Nanobody designs against a carrot S-protein homolog

The target is an S-protein homolog from Daucus carota subsp. sativus: MASFINHCLPTFLIFFIMFPSSFHSYPILINLTNDTKENLRFSCKSSTHKDLAAQTLLPDDFITWNGDINVPGENEIWLCLLNTTPGNLKGLFALFDAKRDQPRCGPNECFWSARHDGIYLYLKQGMTLQFRWQNWQN

The starting nanobody, numbered sequentially like the target, is: QVQLQESGGGLVQAGGSLRLSCAASGSNLEDDGMGWYRQAPGKQREFVAISLGNITFYAGSVKGRFTISRDNAKNTVYLQMNSLEPEDTAVYYCNVWELDDDYWGQGTQVTVSA

Co-folded model of the target and the binder:
Amino acid sequence: MASFINHCLPTFLIFFIMFPSSFHSYPILINLTNDTKENLRFSCKSSTHKDLAAQTLLPDDFITWNGDINVPGENEIWLCLLNTTPGNLKGLFALFDAKRDQPRCGPNECFWSARHDGIYLYLKQGMTLQFRWQNWQN
Amino acid sequence: QVQLQESGGGLVQAGGSLRLSCAASGSNLEDDGMGWYRQAPGKQREFVAISLGNITFYAGSVKGRFTISRDNAKNTVYLQMNSLEPEDTAVYYCNVWELDDDYWGQGTQVTVSA
Repeated sequence: MASFINHCLPTFLIFFIMFPSSFHSYPILINLTNDTKENLRFSCKSSTHKDLAAQTLLPDDFITWNGDINVPGENEIWLCLLNTTPGNLKGLFALFDAKRDQPRCGPNECFWSARHDGIYLYLKQGMTLQFRWQNWQN
Repeated sequence: QVQLQESGGGLVQAGGSLRLSCAASGSNLEDDGMGWYRQAPGKQREFVAISLGNITFYAGSVKGRFTISRDNAKNTVYLQMNSLEPEDTAVYYCNVWELDDDYWGQGTQVTVSA
């Protein structure tokens, strides 16, 4: 029992370690939070044949989904079309790009905040403006 | 109701070029995504390129070879396809992405012979 437990513990530890980071790499969680004062209508499409059907985030609501970093031979990109109501701020944004975002988002999450003046990403230095609305006027 | 009409498809030898056009009618599409998808026999329809305002995105398989452009005065989007390969053979569909709805053309056949 102790010898088997020791073999199971090293095997369990090896089994746990021998699921290497690449095999045990979790997808990156993409979060879009509506920090505007308005309704945020959005839909998204991925380069890997996935989509998020059009839906509305009320103020302070959020949605999460998975960005895949392990697609063989492909760099997964999620394009999202966003529009606010009634202010009619609009834009097409890459809210995930596996090569761009894996090294800069947190280890498990790309946290996006849609705000009145643009789209922010949480980075090591804090919330940082990444995109202006396409029809933004100062 | 957006109506889309593709043109410019045809047969071309590998290494050749084609220019696809998609004319849209029914509304002002300046603020909408306009782009191209393609579908080879027995495969799912796949993204090729999209343009919204001054922003463009390309599928990795076509980046550097294809160029999307648009003429907002004509409600027309173009796809310049250079360095064509047999793997580019597909029906190419024009798409308008209006957030709640997708509009699709009937498609234009592109065939690239070895």

All structures and binding outcomes here are predicted; none has been measured.

The first design is Asp102Tyr in the binder's CDR3, where the aspartate forms a salt bridge with target Lys45. It ranks far lower than the starting nanobody, which remains the running best. The model cannot place the variant reliably, and a likely reason is that neutral tyrosine cannot replace the charge pairing.

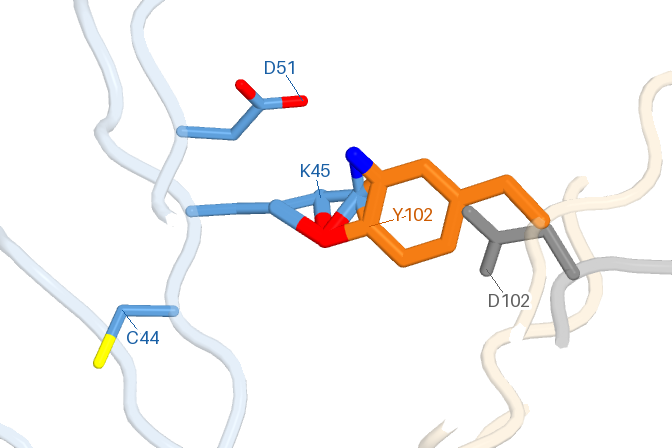
Asp102Tyr near target Cys44, Lys45 and Asp51, with the old side chain gray, the new one orange and target residues blue. Dashes in these pictures mark polar contacts in a single prediction; the text follows the consensus of the predictions, so the two can differ.

Leu99Ala shortens a CDR3 side chain that lies against target Arg41, Phe42, Ser43 and Leu81. Predicted affinity decreases sharply, and leucine stays. Alanine only grazes this patch, its methyl group probably too short to cover the surface that leucine buries.

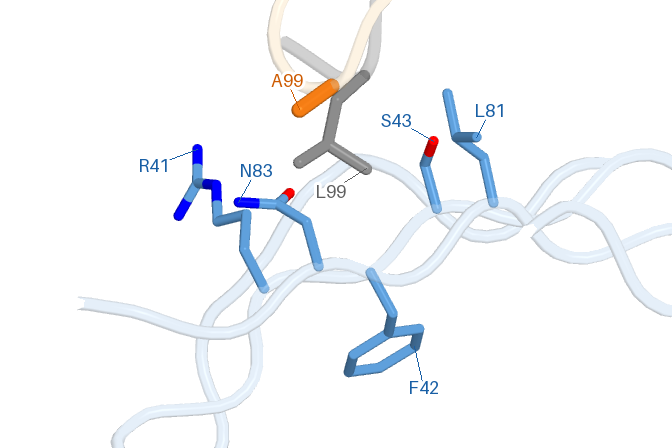
Leu99Ala with target Arg41, Phe42, Ser43, Leu81 and Asn83.

In CDR2, Gly53Phe replaces a residue that just brushes target Gln134. The design ranks higher and becomes the running best. The ring rests against target Lys90, Gln134 and Asn135, and binder Asp31 gains a backbone hydrogen bond to Lys90. These polar target residues have methylene groups that a ring can cover, which may explain the gain.

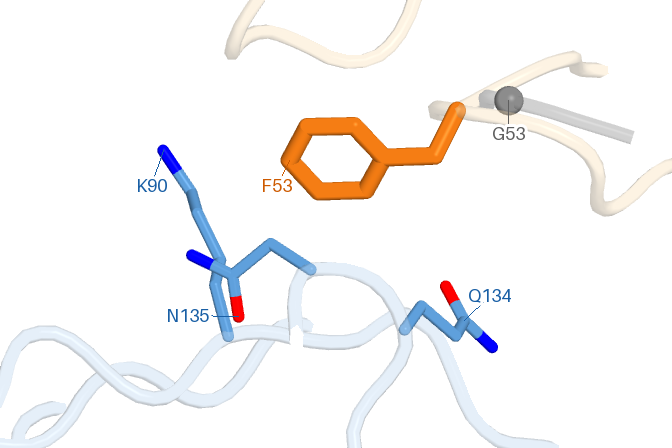
Gly53Phe with target Lys90, Gln134 and Asn135.

Phe57Tyr adds a hydroxyl to a CDR2 ring that contacts target Leu79, Leu92, Phe93 and Ala94. The prediction is about level with the running best, so phenylalanine is kept. Tyrosine preserves the packing and hydrogen bonds to the backbone of target Leu92 and Ala94, perhaps only repaying the cost of taking its hydroxyl out of water.

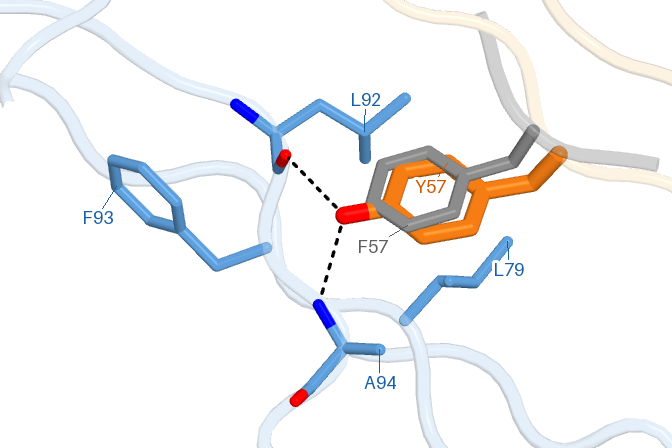
Phe57Tyr with target Leu79, Leu92, Phe93 and Ala94.

Ile50Arg changes a CDR2 residue that sits against target Leu92. By the model, this design is much less likely to bind, and it is dropped. No dependable binding arrangement emerges. A long, charged side chain is presumably a poor partner for the nonpolar leucine.

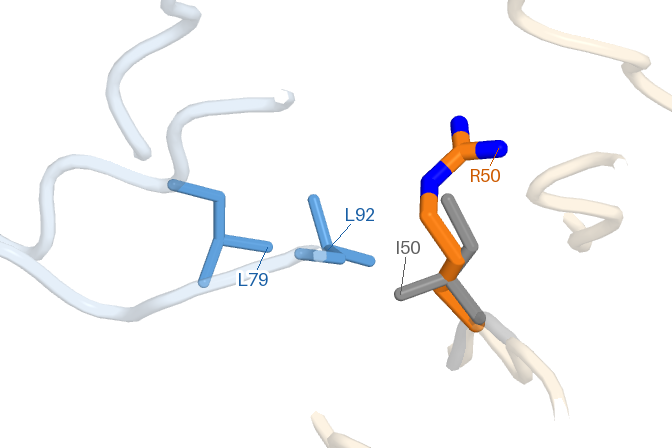
Ile50Arg with target Leu79 and Leu92.

Trp97Ile replaces the CDR3 tryptophan that hydrogen bonds to target Ser43 and spreads over the strand residues Ser43 to Lys45, Leu79 to Leu81, and Leu92. The design comes out far behind in the prediction, and tryptophan stays. The complex can no longer be modelled with confidence. Isoleucine is hydrophobic too, so the indole's broad face, its hydrogen bond or both seem to matter.

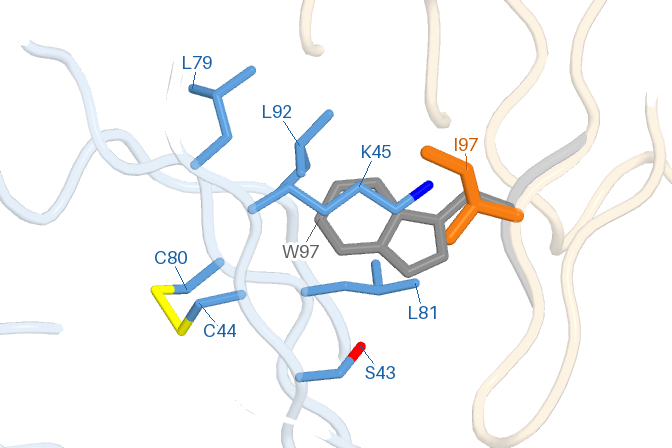
Trp97Ile laid onto the earlier design's pose, with target Ser43 to Lys45, Leu79 to Leu81, and Leu92.

Asn95Ala trims a CDR3 residue in only marginal contact with target Lys45. It is a poorer predicted binder and is set aside. Alanine makes no consistent target contact, while binder Trp97 loses its packing against target Ser43 and binder Leu99 its backbone hydrogen bond to that serine. The asparagine may therefore help hold CDR3 in shape.

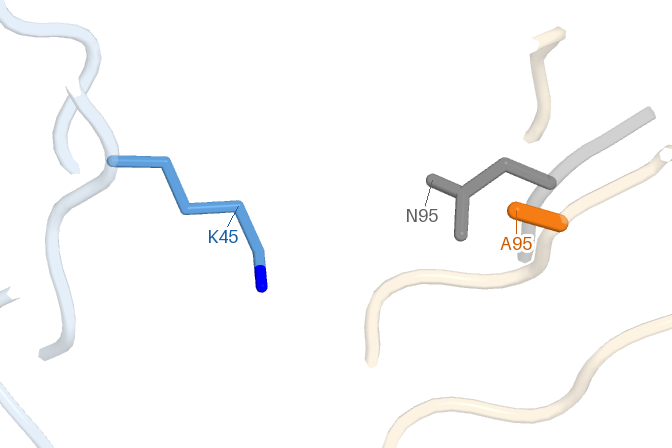
Asn95Ala with target Lys45.

Back in CDR2, Leu52Tyr alters a residue that touches target Leu92. Predicted affinity increases, and the replacement joins Gly53Phe in the running best. Tyrosine still meets Leu92 and extends to target Leu81, Lys90 and Gly91. Binder Asp31 trades its backbone hydrogen bond to Lys90 for packing and a salt bridge, though binder Phe47 loses contact with target Leu79. Wider coverage of the strands and the new charge pair plausibly outweigh that loss.

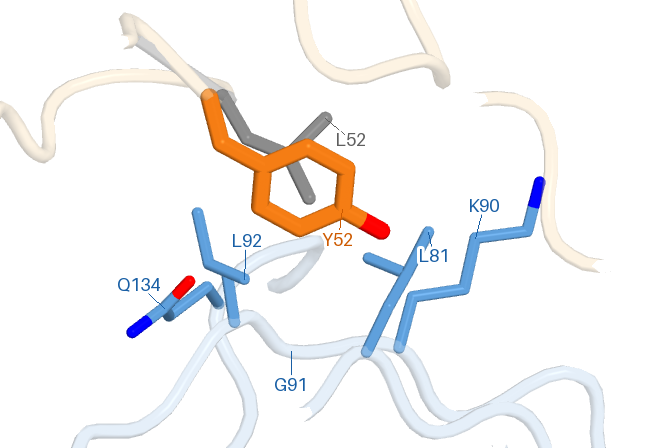
Leu52Tyr with target Leu81, Lys90, Gly91, Leu92 and Gln134.

Leu99Ile swaps in an isomer where the binder's leucine now contacts target Arg41, Phe42, Leu81 and Asn83 and makes a backbone hydrogen bond to Ser43. The ranking is essentially unchanged, and leucine is retained. Isoleucine keeps these interactions and also reaches target Leu82, suggesting that the site accepts either branching pattern at this size.

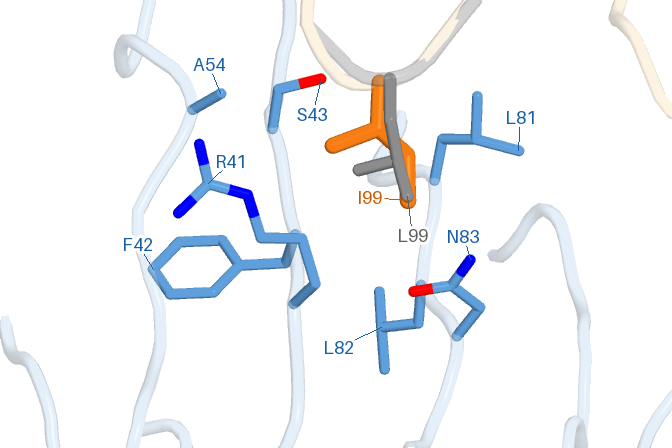
Leu99Ile with target Arg41 to Ser43 and Leu81 to Asn83.

Tyr52Ala removes the binder ring lying across target Leu81, Lys90, Gly91 and Leu92. This design ranks lower than the running best. Alanine reaches only Leu92, and binder Phe53 gains target Gly91 but loses Asn135. The result supports the idea that the tyrosine's reach is useful and may also position the neighbouring ring.

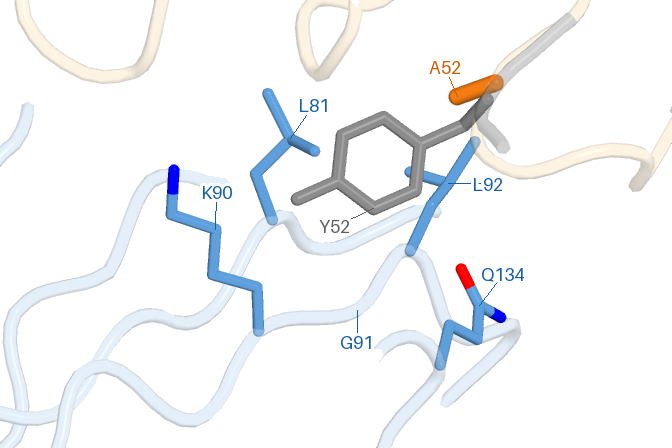
Tyr52Ala with target Leu81, Lys90, Gly91, Leu92 and Gln134.

Ile50Pro puts proline in place of the binder isoleucine that meets target Leu92. The result is a far poorer predicted binder, and it is not kept. Proline touches target Leu79 instead, binder Phe47 picks up target Ser47 and Leu79, and binder Asp31 stops packing against target Lys90. Proline restricts the backbone and lacks an amide hydrogen, so it may distort the base of CDR2.

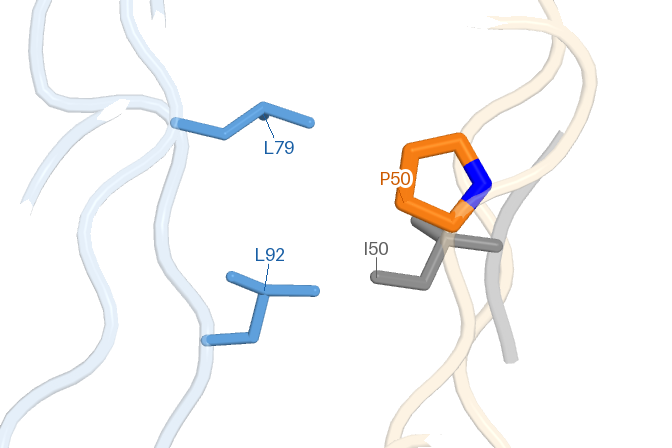
Ile50Pro with target Leu79 and Leu92.

Ile50Arg is tried again, now with Tyr52 in the binder and the isoleucine still against target Leu92. It comes out behind the running best in the prediction. This time arginine is modelled against Leu92, but packing is lost between binder Asp31 and target Lys90 and between binder Phe57 and target Ala94. Its methylenes can apparently serve as a contact, while its length or charge may unsettle the neighbours.

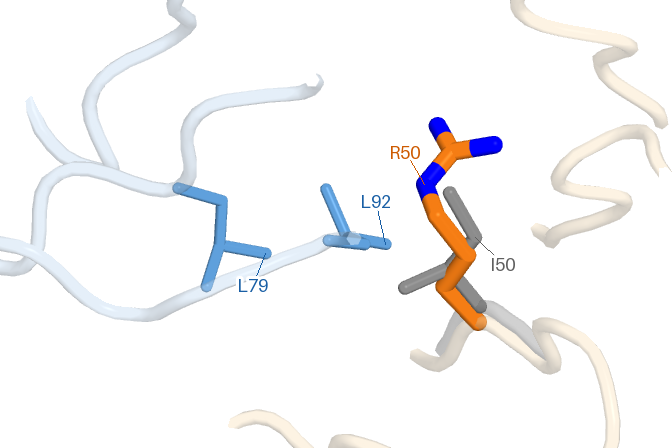
Ile50Arg with target Leu79 and Leu92.

Leu99Tyr brings an aromatic ring to the CDR3 position that contacts target Arg41, Phe42, Leu81 and Asn83. The model rates it less likely to bind, so leucine remains. Tyrosine keeps the backbone hydrogen bond to target Ser43 and adds packing and a hydrogen bond at target Leu82, but leaves Phe42. Binder Phe53 also comes away from target Lys90. The ring probably fits this site less well than a medium aliphatic chain.

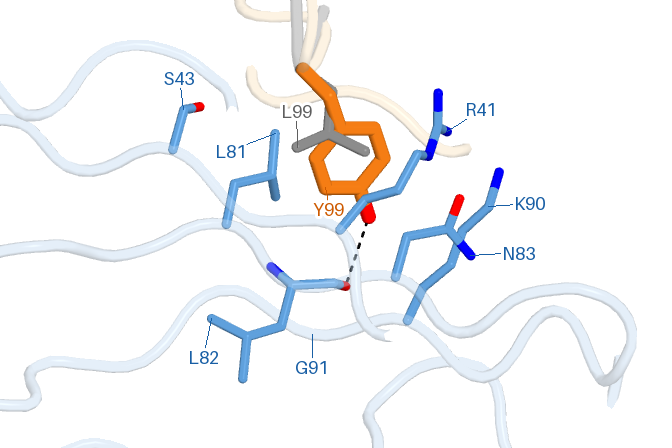
Leu99Tyr with target Arg41, Ser43, Leu81 to Asn83, and Lys90.

Ile50Leu moves the branch point of the binder side chain beside target Leu92. Predicted affinity decreases, and isoleucine stays. Leucine still touches Leu92, but binder Phe53 loses target Lys90 and binder Phe57 loses target Ala94. Hydrophobicity alone seems insufficient here, and isoleucine's shape may help set up the rest of CDR2.

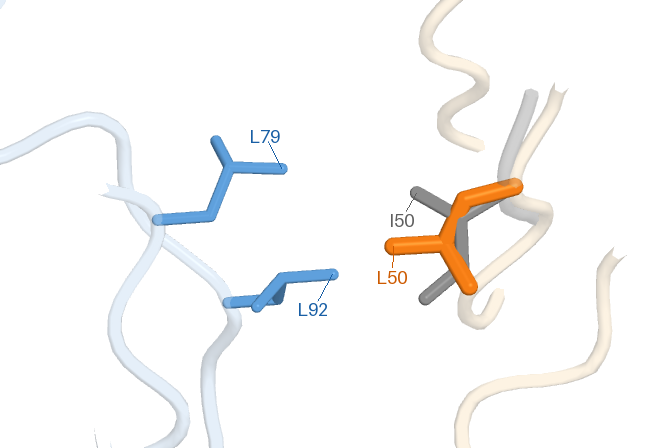
Ile50Leu with target Leu79 and Leu92.

Tyr52Asp places a short acid where the binder's tyrosine covers target Leu81 and Lys90 to Leu92. It ranks far below the running best. Aspartate retains only Leu92, binder Phe53 loses target Lys90 and Asn135, and binder Ile55 shifts from target Gln134 to Leu92. Beyond the missing ring, a charge next to a nonpolar leucine is likely to be costly.

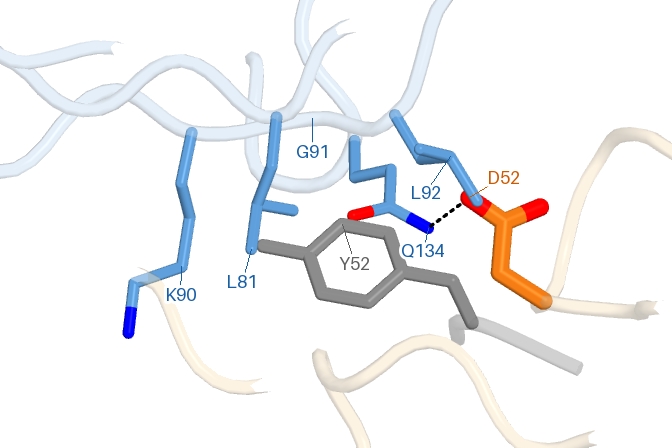
Tyr52Asp with target Leu81, Lys90, Gly91, Leu92 and Gln134.

Tyr52Asn exchanges the same tyrosine, over target Leu81 and Lys90 to Leu92, for a neutral amide. In the prediction it falls far behind, and tyrosine is kept. Asparagine touches Leu92 and hydrogen bonds to target Gln134, but binder Phe53 again loses target Lys90 and Asn135, and binder Phe57 trades target Leu92 for Ile77. Since alanine costs less, a short polar group seems unwelcome here even without a charge.

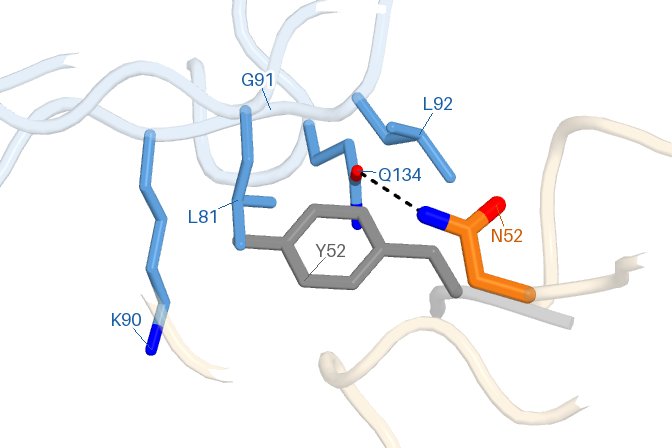
Tyr52Asn with target Leu81, Lys90, Gly91, Leu92 and Gln134.

Ile55Val shortens a CDR2 side chain that leans on target Gln134. This design is a better predicted binder and becomes the running best. Valine keeps the Gln134 contact, and binder Phe47 returns to target Leu79. The local contacts do not clearly explain the gain.

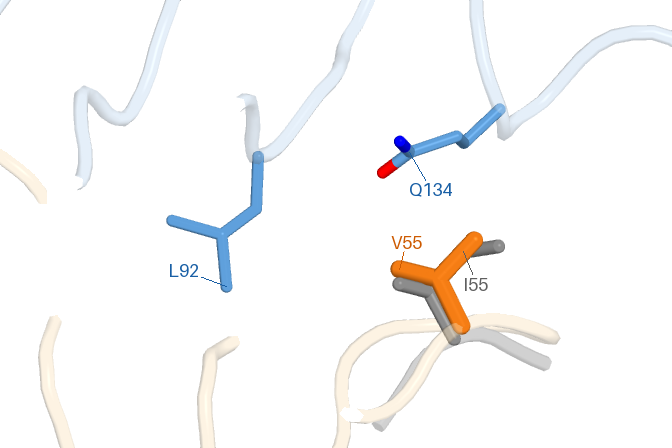
Ile55Val with target Leu92 and Gln134.

The best design overall is Leu52Tyr/Gly53Phe/Ile55Val, which ranks far higher than the start and has a confidently predicted interface. Its sequence is: QVQLQESGGGLVQAGGSLRLSCAASGSNLEDDGMGWYRQAPGKQREFVAISYFNVTFYAGSVKGRFTISRDNAKNTVYLQMNSLEPEDTAVYYCNVWELDDDYWGQGTQVTVSA

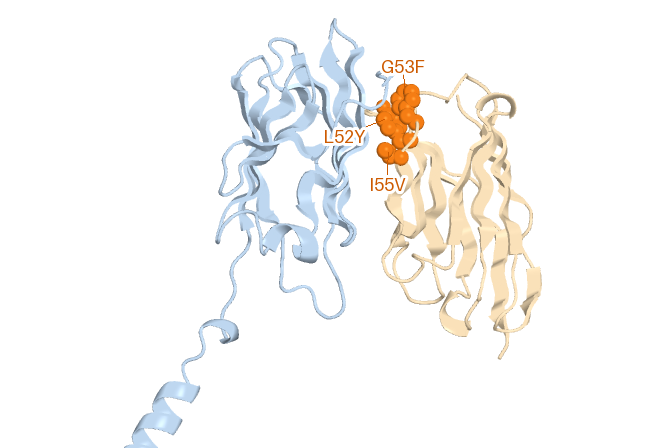
The whole final complex, with the target pale blue, the binder pale orange and the Leu52Tyr/Gly53Phe/Ile55Val side chains as orange spheres.

Against this target, the predictions favor a binder that covers the nonpolar strand surface at Leu79, Leu81 and Leu92 and pairs acids with the surrounding basic residues. In the binder's CDR3, that means tryptophan at 97, leucine or isoleucine at 99, and Asn95 as a probable support for the loop. In CDR2 it means isoleucine at 50, tyrosine at 52, phenylalanine at 53, valine at 55, and phenylalanine or tyrosine at 57. Binder Asp31, Asp100 and Asp102 pair with target Lys90, Arg41 and Lys45 respectively, though only Asp102 is tested by a replacement. Also untested are the framework contacts of binder Gln44 and Arg45 with target His49 and of binder Phe47 with target Leu79.

The predictions disfavor shrinking binder residues 52, 97 or 99, giving up the acid at 102, and placing a short polar residue at 52, tyrosine at 99, or arginine, proline or even leucine at 50. An added hydrogen bond is not enough in itself: those made by Tyr57, Tyr99 and Asn52 in the binder come with no gain in predicted affinity.